The target is a redoxin domain-containing protein from Bacteroidota, and the binder is a minibinder of 63 residues.

Target sequence: MHKSFALLLAFSFFLACSENKKPEAAKQPAPLPASPIPVYEDFSLLEPILHLQNDTTYVLNFWATTCKPCLQEMPHFEHLNKMYANKKIRILLVSLDLKRHAQTRVAKFIEKKNIQNEVVVMCDQNYSKWTGKIDGSWYGALPATLIYKNKKRSFFFGAFETYEDLDKAVAAVMR

Starting binder sequence: DDFDFDDDEDDYYYYFKQIADNIDARGGKDISDDDLEQMYRYYGANNPFFERAFEQLLERLRR

This is the structural model for those sequences.
């Protein structure tokens, strides 16, 4: 019964999915996130964006939903997105939240705060294989921001206190 | 801030474990007392999950 298709799968279950859709509590579901946030379980999925050589300036902000200073500085990155709308820039908010939080806590934060920047979850737990490729001084402590254009790179541990501090950091790399 | 999910002790445990394991694997020399203080000040006041996990990090760094 339940594992037979009518109930558990849909439930479910997973929940359900299984197709039929149900499960659980099933009540009117709140709208789930309209599109899933990309989840990178292996650094090899993030690595290609770290070394592009073109006219674009790349801003990678490493954050997590549990990181209060990360959340406090997030409006600066949203403001940066608006102020640089006519410039060659790509801003990527890289969440280090656990995989189970990607389509729940992370997605809910993006919706509630109306985050416009591009977001991915990077949940490769083997920090020793990759964090040094972001910056040799970095062991994964949050918040952190990498800004690069071609071979010109700046790395920051800690929150930007003001938008102007973030803007100056980006401008220094972009010029 | 007013986001409505609850923190999970596993979230803080894995965060600090990843950092501690990384420091051990890479020779352990680049994290400064100022960075540790910044981590504590920004994350930790009045959060018992953070406090417990941060104490575990400090114990590993003393080894």
């Amino acid at each position: 019964m339940h594992k037979s298709f009518a109930l558990l799968l849909a439930f479910s279950f997973f929940l359900a999915c299984s197709e039929n859709k149900k499960p659980e509590a099933a009540k009117q579901p709140a709208p789930l996130p309209a599109s899933p946030i990309p989840v990178y379980e292996d650094f090899s999925l993030l690595e290609p964006i770290l070394h592009l050589q073109n006219d674009t300036t790349y801003v990678l902000n490493f954050w997590a939903t549990t990181c209060k200073p990360c959340l406090q500085e997030m409006p600066h990155f949203e403001h940066l997105n608006k102020m640089y709308a006519n410039k060659k820039i790509r801003i990527l908010l890289v969440s280090l939240d656990l995989k189970r939080h990607a389509q729940t806590r992370v997605a809910k934060f993006i919706e509630k705060k109306n985050i416009q920047n591009e977001v991915v979850v990077m949940c490769d737990q083997n920090y020793s294989k990759w964090t040094g490729k972001i910056d040799g001084s970095w062991y994964g402590a949050l918040p952190a921001t990498l800004i690069y254009k071609n071979k010109k790179r700046s790395f920051f541990f800690g929150a930007f206190e003001t938008y102007e501090d973030l803007d100056k950091a980006v401008a220094a790399v972009m010029r | 801030d007013d986001f409505d999910f609850d923190d999970d002790e596993d979230d803080y445990y894995y965060y600090f474990k990843q950092i501690a394991d990384n420091i051990d694997a890479r020779g352990g020399k680049d994290i400064s007392d100022d960075d540790l203080e910044q981590m504590y000040r920004y994350y930790g006041a009045n959060n018992p999950f953070f406090e417990r996990a941060f104490e575990q990090l400090l114990e590993r760094l003393r080894r």

Every structure and every binding outcome described here is inferred by computation; none has been observed in an experiment.

## Design 1: Ile19Val

When Ile19Val is applied to the starting design, contact with the target is predicted to weaken. Ile19 lies on the binder's first helix, where it packs against the target's Tyr139, Gly140 and Ala141. Val19 keeps only the Gly140 contact. Nearby, the binder's Tyr15 gains a hydrogen bond to the backbone of Gly140 but loses its packing on Ala141. The likely reason is size: valine is one carbon shorter and fills less of this apolar patch. The starting design remains the incumbent.

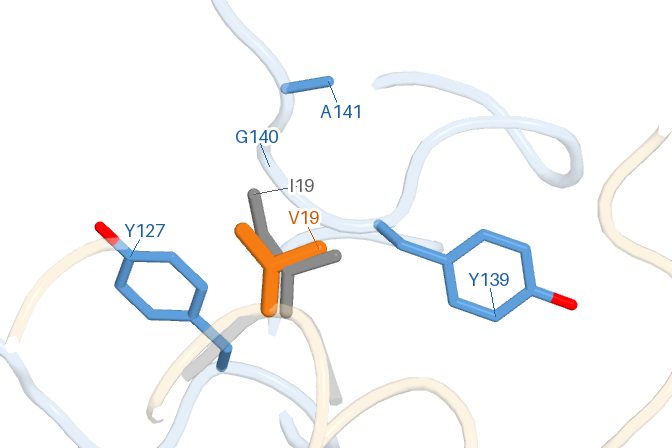
Close-up of Ile19Val, with the old side chain in gray, the new one in orange and the target's Tyr127, Tyr139, Gly140 and Ala141 in blue. Each close-up shows one of several predicted models, with close polar atoms joined by dashes; a bond that most other predictions lack is treated as absent in the text.

## Design 2: Asp35Glu

Let's talk about Asp35Glu. It is not predicted to change binding to the target appreciably. Asp35, on the binder's second helix, packs on the target's Phe157; Glu35 only brushes Phe157 and Ser137. Farther away, the binder's Asp11 loses a salt bridge with Arg100, while the backbone of Asp6 gains a hydrogen bond to Arg105. The substitution keeps the negative charge, and an acid probably gains little from an aromatic neighbor at either length. The incumbent stays.

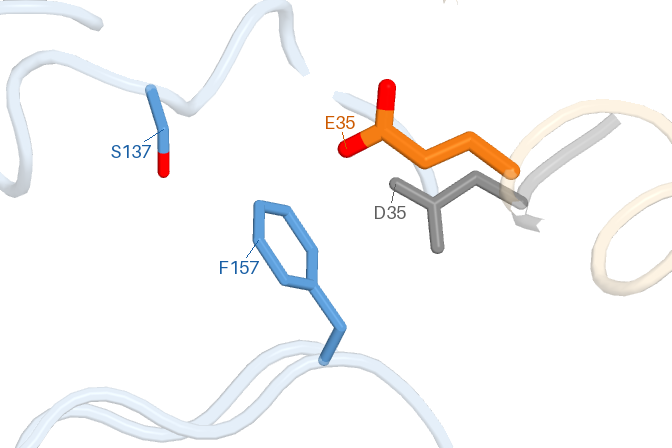
Close-up of Asp35Glu beside the target's Ser137 and Phe157.

## Design 3: Asp30Gln

Applied to this binder, Asp30Gln is predicted to be neutral for binding the target. Asp30 sits in the loop after the first helix and makes only a glancing contact with the target's Tyr139. Gln30 has no lasting contact at all. Exchanging a charged side chain for a neutral polar one probably matters little where so little was touching. The incumbent is unchanged.

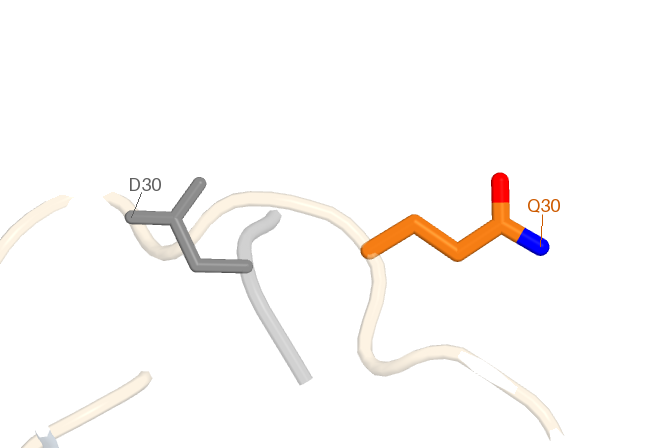
Close-up of Asp30Gln, with the old binder laid onto the new pose; no target residue is near enough to be drawn.

## Design 4: Asn22Phe

Re: Asn22Phe on this binder — it is predicted to bind the target far more loosely. Asn22, on the first helix, packs on the target's Tyr127, Ser128 and Tyr139, and its side chain hydrogen-bonds to Thr131 and to the backbone of Tyr139. With Phe22, the model settles on no reliable placement of the binder, so no new contacts can be read. Phenylalanine is much bulkier and cannot replace those hydrogen bonds, and it is probably too large for the space. The substitution is dropped.

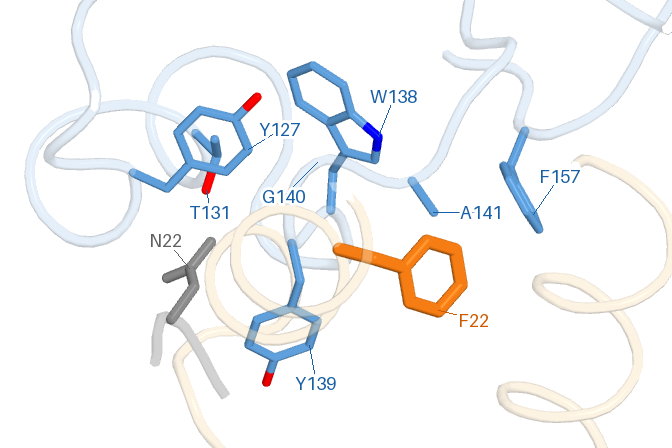
Close-up of Asn22Phe, with the variant laid onto the earlier design's pose, near the target's Tyr127, Thr131, Trp138, Tyr139, Gly140, Ala141 and Phe157.

## Design 5: Asp35Thr

Asp35Thr is worth a look, because it is not predicted to move binding to the target noticeably. This returns to the second-helix position facing Phe157, now removing the charge. Thr35 still packs on Phe157, as Asp35 does, although the binder's Asp11 loses its salt bridge with Arg105. Taken with the glutamate variant, this suggests that the charge at position 35 contributes little. The starting design is still the incumbent.

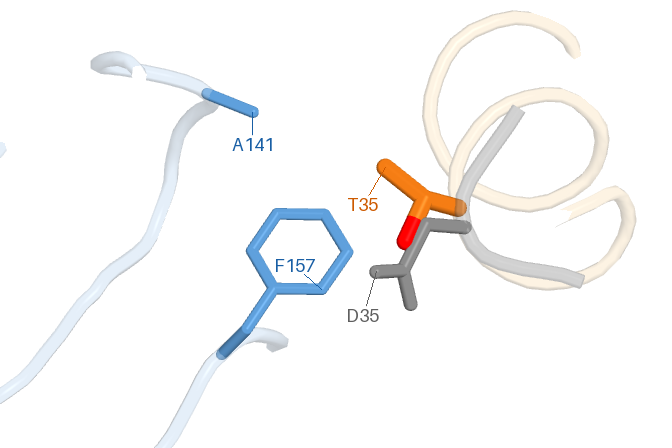
Close-up of Asp35Thr beside the target's Ala141 and Phe157.

## Design 6: Asp8Trp

When Asp8Trp is applied, contact with the target should persist at about the same predicted strength. Asp8, in the binder's N-terminal loop, barely reaches the target's Arg100. Trp8 instead packs on Thr66. Around it, Phe3 gives up its packing on Lys112, and Asp11 loses both its salt bridge with Arg100 and its hydrogen bond to His101. The new aromatic contact may simply be offset by these losses. The incumbent stands.

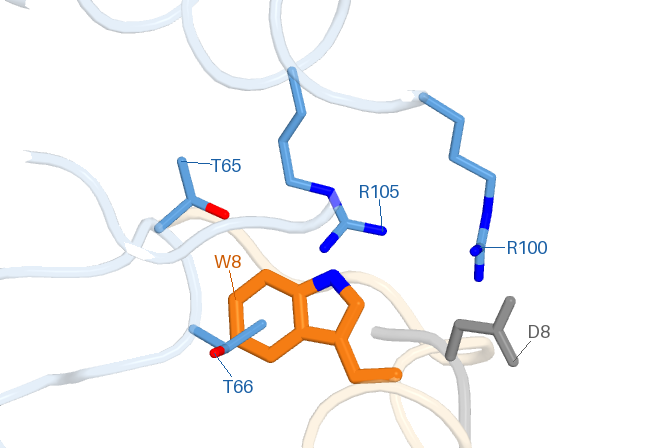
Close-up of Asp8Trp near the target's Thr65, Thr66, Arg100 and Arg105.

## Design 7: Asp6Ser

Let's talk about Asp6Ser. It is predicted to leave binding to the target about where it was. Asp6 is another N-terminal loop residue, and it touches the target's Arg105 only lightly. Ser6 does the same. An acid near an arginine might be expected to help, but this one forms no salt bridge in the incumbent, which probably explains why losing its charge costs so little. The substitution is not carried forward.

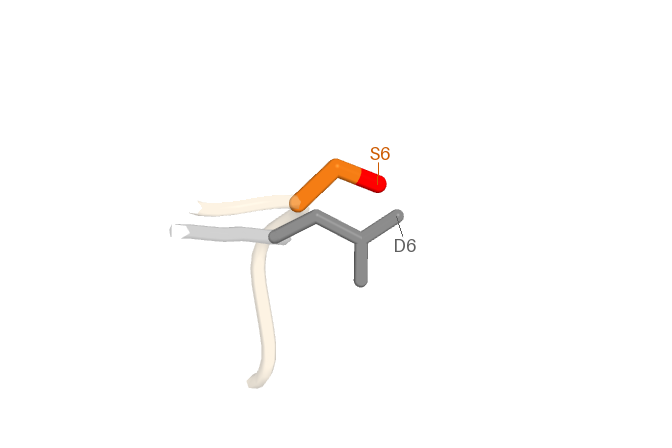
Close-up of Asp6Ser; no target residue is near enough to be drawn.

## Design 8: Gln18Asn

Applied to this binder, Gln18Asn is predicted to be beneficial for binding the target. Gln18, on the first helix, packs on the target's Gln125 and Tyr127, and hydrogen-bonds to both the side chain and the backbone of Gln125. Asn18 keeps the packing and the side-chain bond but loses the one to the backbone. Elsewhere, Phe3 gains packing on Thr65 and Arg105, and Phe5 on Thr66, while Asp11 loses its salt bridge with Arg100. The local contacts alone do not explain the gain; the shorter amide may let the binder settle slightly differently. Gln18Asn is carried forward, and this design becomes the incumbent.

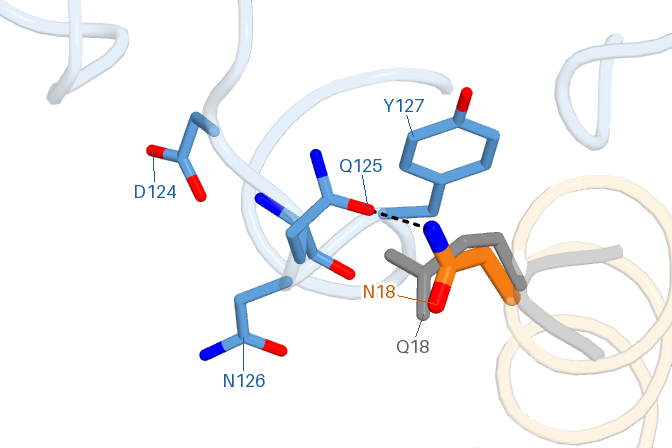
Close-up of Gln18Asn near the target's Asp124, Gln125, Asn126 and Tyr127.

## Design 9: Asn18Phe

Re: Asn18Phe on this binder — it is predicted to bind the target far more loosely than the incumbent. Asn18 hydrogen-bonds to the target's Gln125 and packs on Gln125 and Tyr127. Once Phe18 is in place, the modelled complex has no dependable arrangement from which to read contacts. A bulky aromatic ring cannot make the amide's hydrogen bond, and its size may also be a problem here. Asn18 is retained.

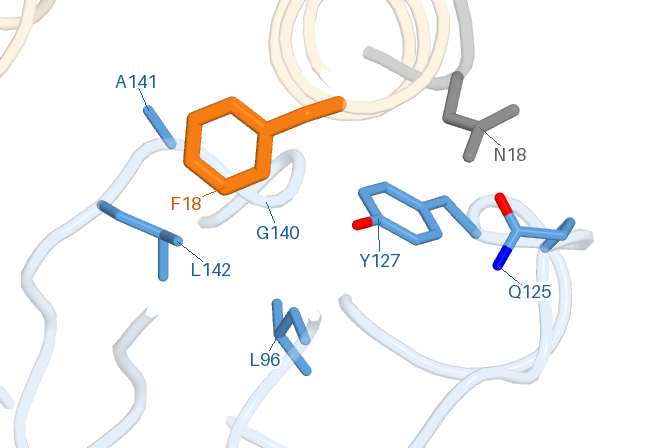
Close-up of Asn18Phe, with the variant laid onto the earlier design's pose, near the target's Leu96, Gln125, Tyr127, Gly140, Ala141 and Leu142.

## Design 10: Ile19Val, with Asn18 in place

Ile19Val is worth a look on the new incumbent, because it again impairs predicted binding to the target. Ile19 now packs on Tyr127, Tyr139, Gly140 and Ala141; Val19 keeps all but Ala141. The acids rearrange: Asp7 gains a salt bridge with Arg105 and Asp11 one with Arg100, while Asp10 loses its own with Arg100. Phe3 also loses Thr65, and Phe5 loses Thr66. The smaller side chain again appears to leave the apolar patch less well filled. Ile19 stays.

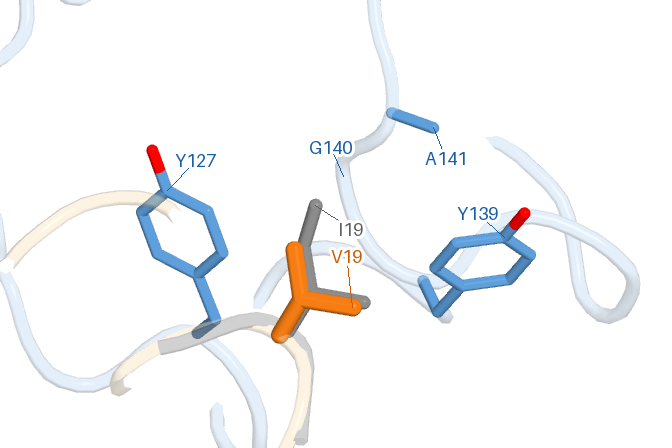
Close-up of Ile19Val in the Asn18 design, near the target's Tyr127, Tyr139, Gly140 and Ala141.

## Design 11: Phe5Gln

When Phe5Gln is applied, contact with the target should persist with little change in overall predicted strength. That is notable, because Phe5, in the N-terminal loop, packs on the target's Thr65, Thr66 and Arg105, and Gln5 holds none of them. The polar side chain does not replace the ring's packing, yet the prediction hardly responds, so those contacts probably contribute little on their own. The incumbent keeps Phe5.

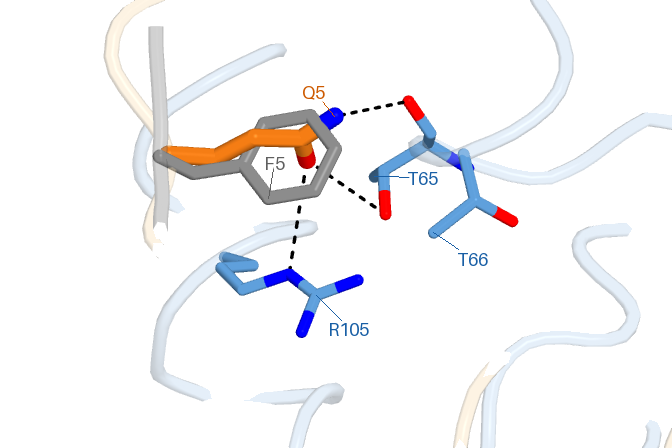
Close-up of Phe5Gln near the target's Thr65, Thr66 and Arg105.

## Design 12: Ala25His

Let's talk about Ala25His. It is not predicted to change binding to the target to any clear degree. Ala25, toward the end of the first helix, only grazes the target's Ser128. The larger His25 packs against it. More contact does not translate into a better prediction here, perhaps because a lone serine offers an imidazole ring little to pack against. The substitution is left out.

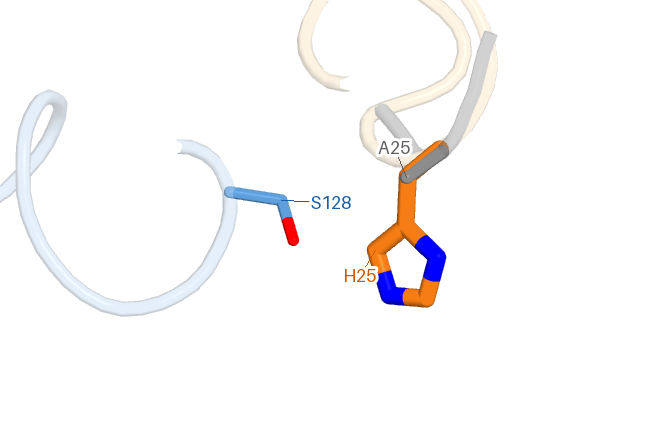
Close-up of Ala25His, with the old binder laid onto the new pose, near the target's Ser128.

## Design 13: Asn22Ala

Applied to this binder, Asn22Ala is predicted to be strongly beneficial for binding the target. Asn22 hydrogen-bonds to Thr131 and to the backbone of Tyr139; Ala22 loses both bonds but still packs on Tyr127, Ser128 and Tyr139. Other contacts appear: Asn18 bonds to the backbone of Gln125, Ile31 packs on Tyr139, and Tyr43 packs on Lys68. A small apolar side chain probably suits this tight spot better than a polar amide, in keeping with the poor result for phenylalanine. Asn22Ala joins Gln18Asn in the new incumbent.

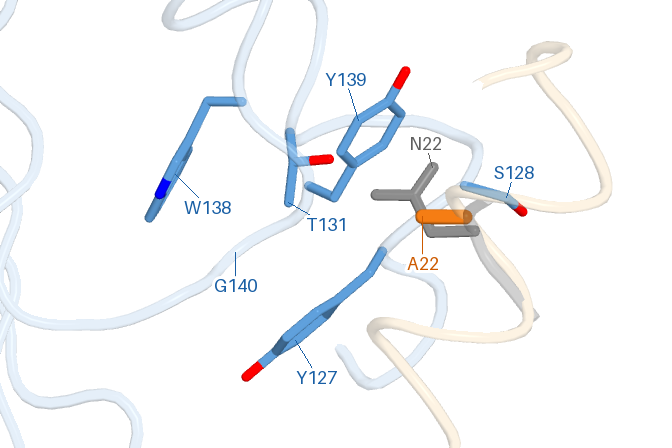
Close-up of Asn22Ala near the target's Tyr127, Ser128, Thr131, Trp138, Tyr139 and Gly140.

## Design 14: Ile19Val, with Asn18 and Ala22 in place

Re: Ile19Val on this binder — it is predicted to bind the target more loosely than the incumbent. Ile19 packs on Tyr127, Tyr139, Gly140 and Ala141, and Val19 loses only Ala141. No other contact changes, which makes this the cleanest view of the substitution. Across all three backgrounds the Ala141 contact disappears, consistent with valine being slightly too small. Ile19 is kept.

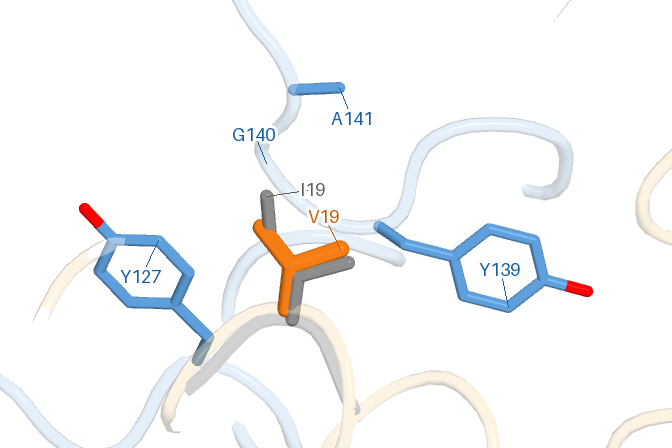
Close-up of Ile19Val in the design carrying Asn18 and Ala22, near the target's Tyr127, Tyr139, Gly140 and Ala141.

## Design 15: Met39Ile

Met39Ile is worth a look, because it impairs predicted binding to the target even though the listed contact survives. Met39, on the second helix, packs on the target's Ala141, and so does Ile39. The contacts therefore do not explain the loss. One possibility is that isoleucine, shorter and branched, fills the space less well than the long, flexible methionine. Met39 remains in the incumbent.

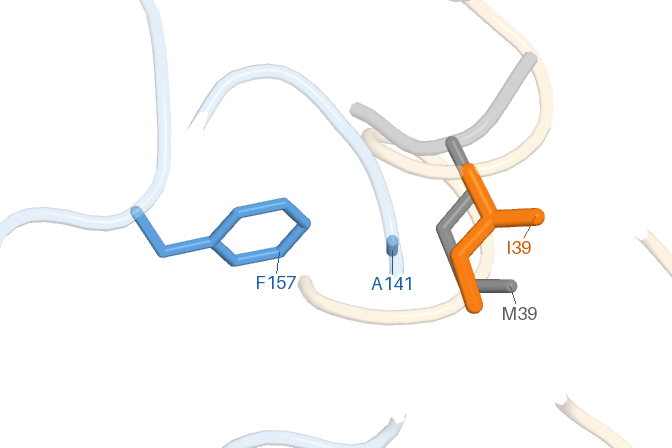
Close-up of Met39Ile near the target's Ala141 and Phe157.

## Design 16: Ile31Met

When Ile31Met is applied, contact with the target is predicted to weaken severely. Ile31, in the loop between the first two helices, packs on the target's Tyr139. Met31 finds no stable contact there. At the N-terminus, Phe3 also loses Thr65 and Arg105, and Phe5 loses Thr66. Both side chains are apolar, so polarity is not the issue; the compact, branched shape of isoleucine may fit better against the ring. The incumbent keeps Ile31.

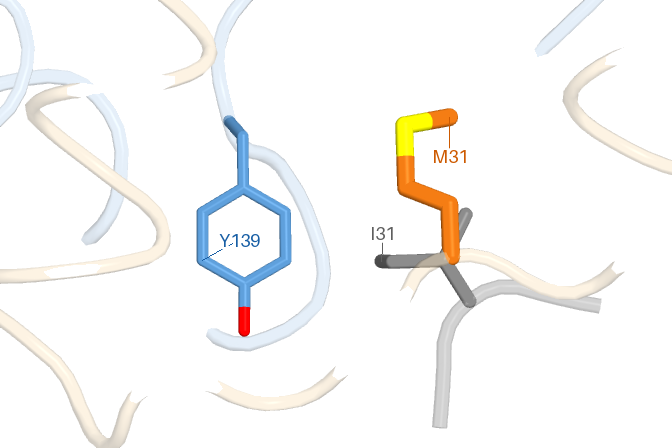
Close-up of Ile31Met near the target's Tyr139.

## Design 17: Gln56Lys

Let's talk about Gln56Lys. It is not predicted to change binding to the target in any meaningful way. Gln56 is on the third helix and has no steady contact with the target, and neither does Lys56. The added positive charge probably has nothing close enough to act on. The substitution is not adopted.

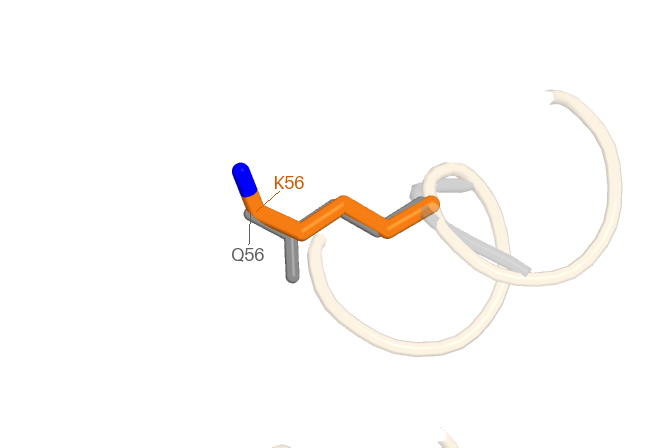
Close-up of Gln56Lys; no target residue is near enough to be drawn.

## The final design

The best design overall is the incumbent from design 13, which carries Gln18Asn + Asn22Ala. Its binding is predicted to be far stronger than that of the starting design.

Final binder sequence: DDFDFDDDEDDYYYYFKNIADAIDARGGKDISDDDLEQMYRYYGANNPFFERAFEQLLERLRR

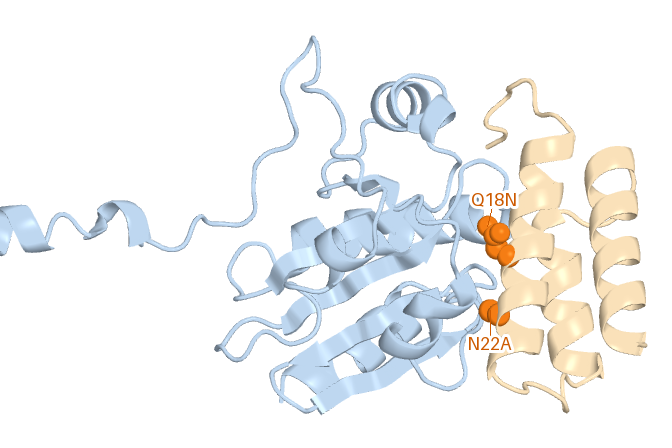
The whole final complex, with the target in pale blue, the binder in pale orange and the side chains that differ from the start shown as orange spheres.

## What this target wants from a binder

The predictions favor a first helix that lies closely against the target's Tyr127, Tyr139, Gly140 and Ala141. Position 19 wants isoleucine: valine is predicted to be worse in every background tried. Position 22 wants something small, with alanine favored over asparagine and phenylalanine strongly disfavored, even though alanine gives up two hydrogen bonds. Position 18 wants a short amide that can bond to Gln125; asparagine is favored over glutamine, and phenylalanine is to be avoided.

Around this helix, the predictions favor Ile31 against Tyr139 and Met39 against Ala141. Neither accepts the other apolar side chain tried there, so shape seems to matter as well as greasiness.

Other positions look forgiving. Changes at 5, 6, 8, 25, 30, 35 and 56 leave predicted binding about the same, and a new contact, such as that of Trp8 or His25, brings no clear gain. In the final model, Asp8, Asp10 and Asp11 form salt bridges with Arg100 or Arg105. Acids suit that basic surface, but these bridges come and go between models, and position 8 tolerates tryptophan, so no single one can be called essential. Tyr15, Arg26 and Tyr42 also make contacts in the final model, but they were never varied, so their importance remains open.

The main things to avoid are bulky aromatic rings at positions 18 and 22, and the assumption that more contacts or more hydrogen bonds always mean stronger predicted binding.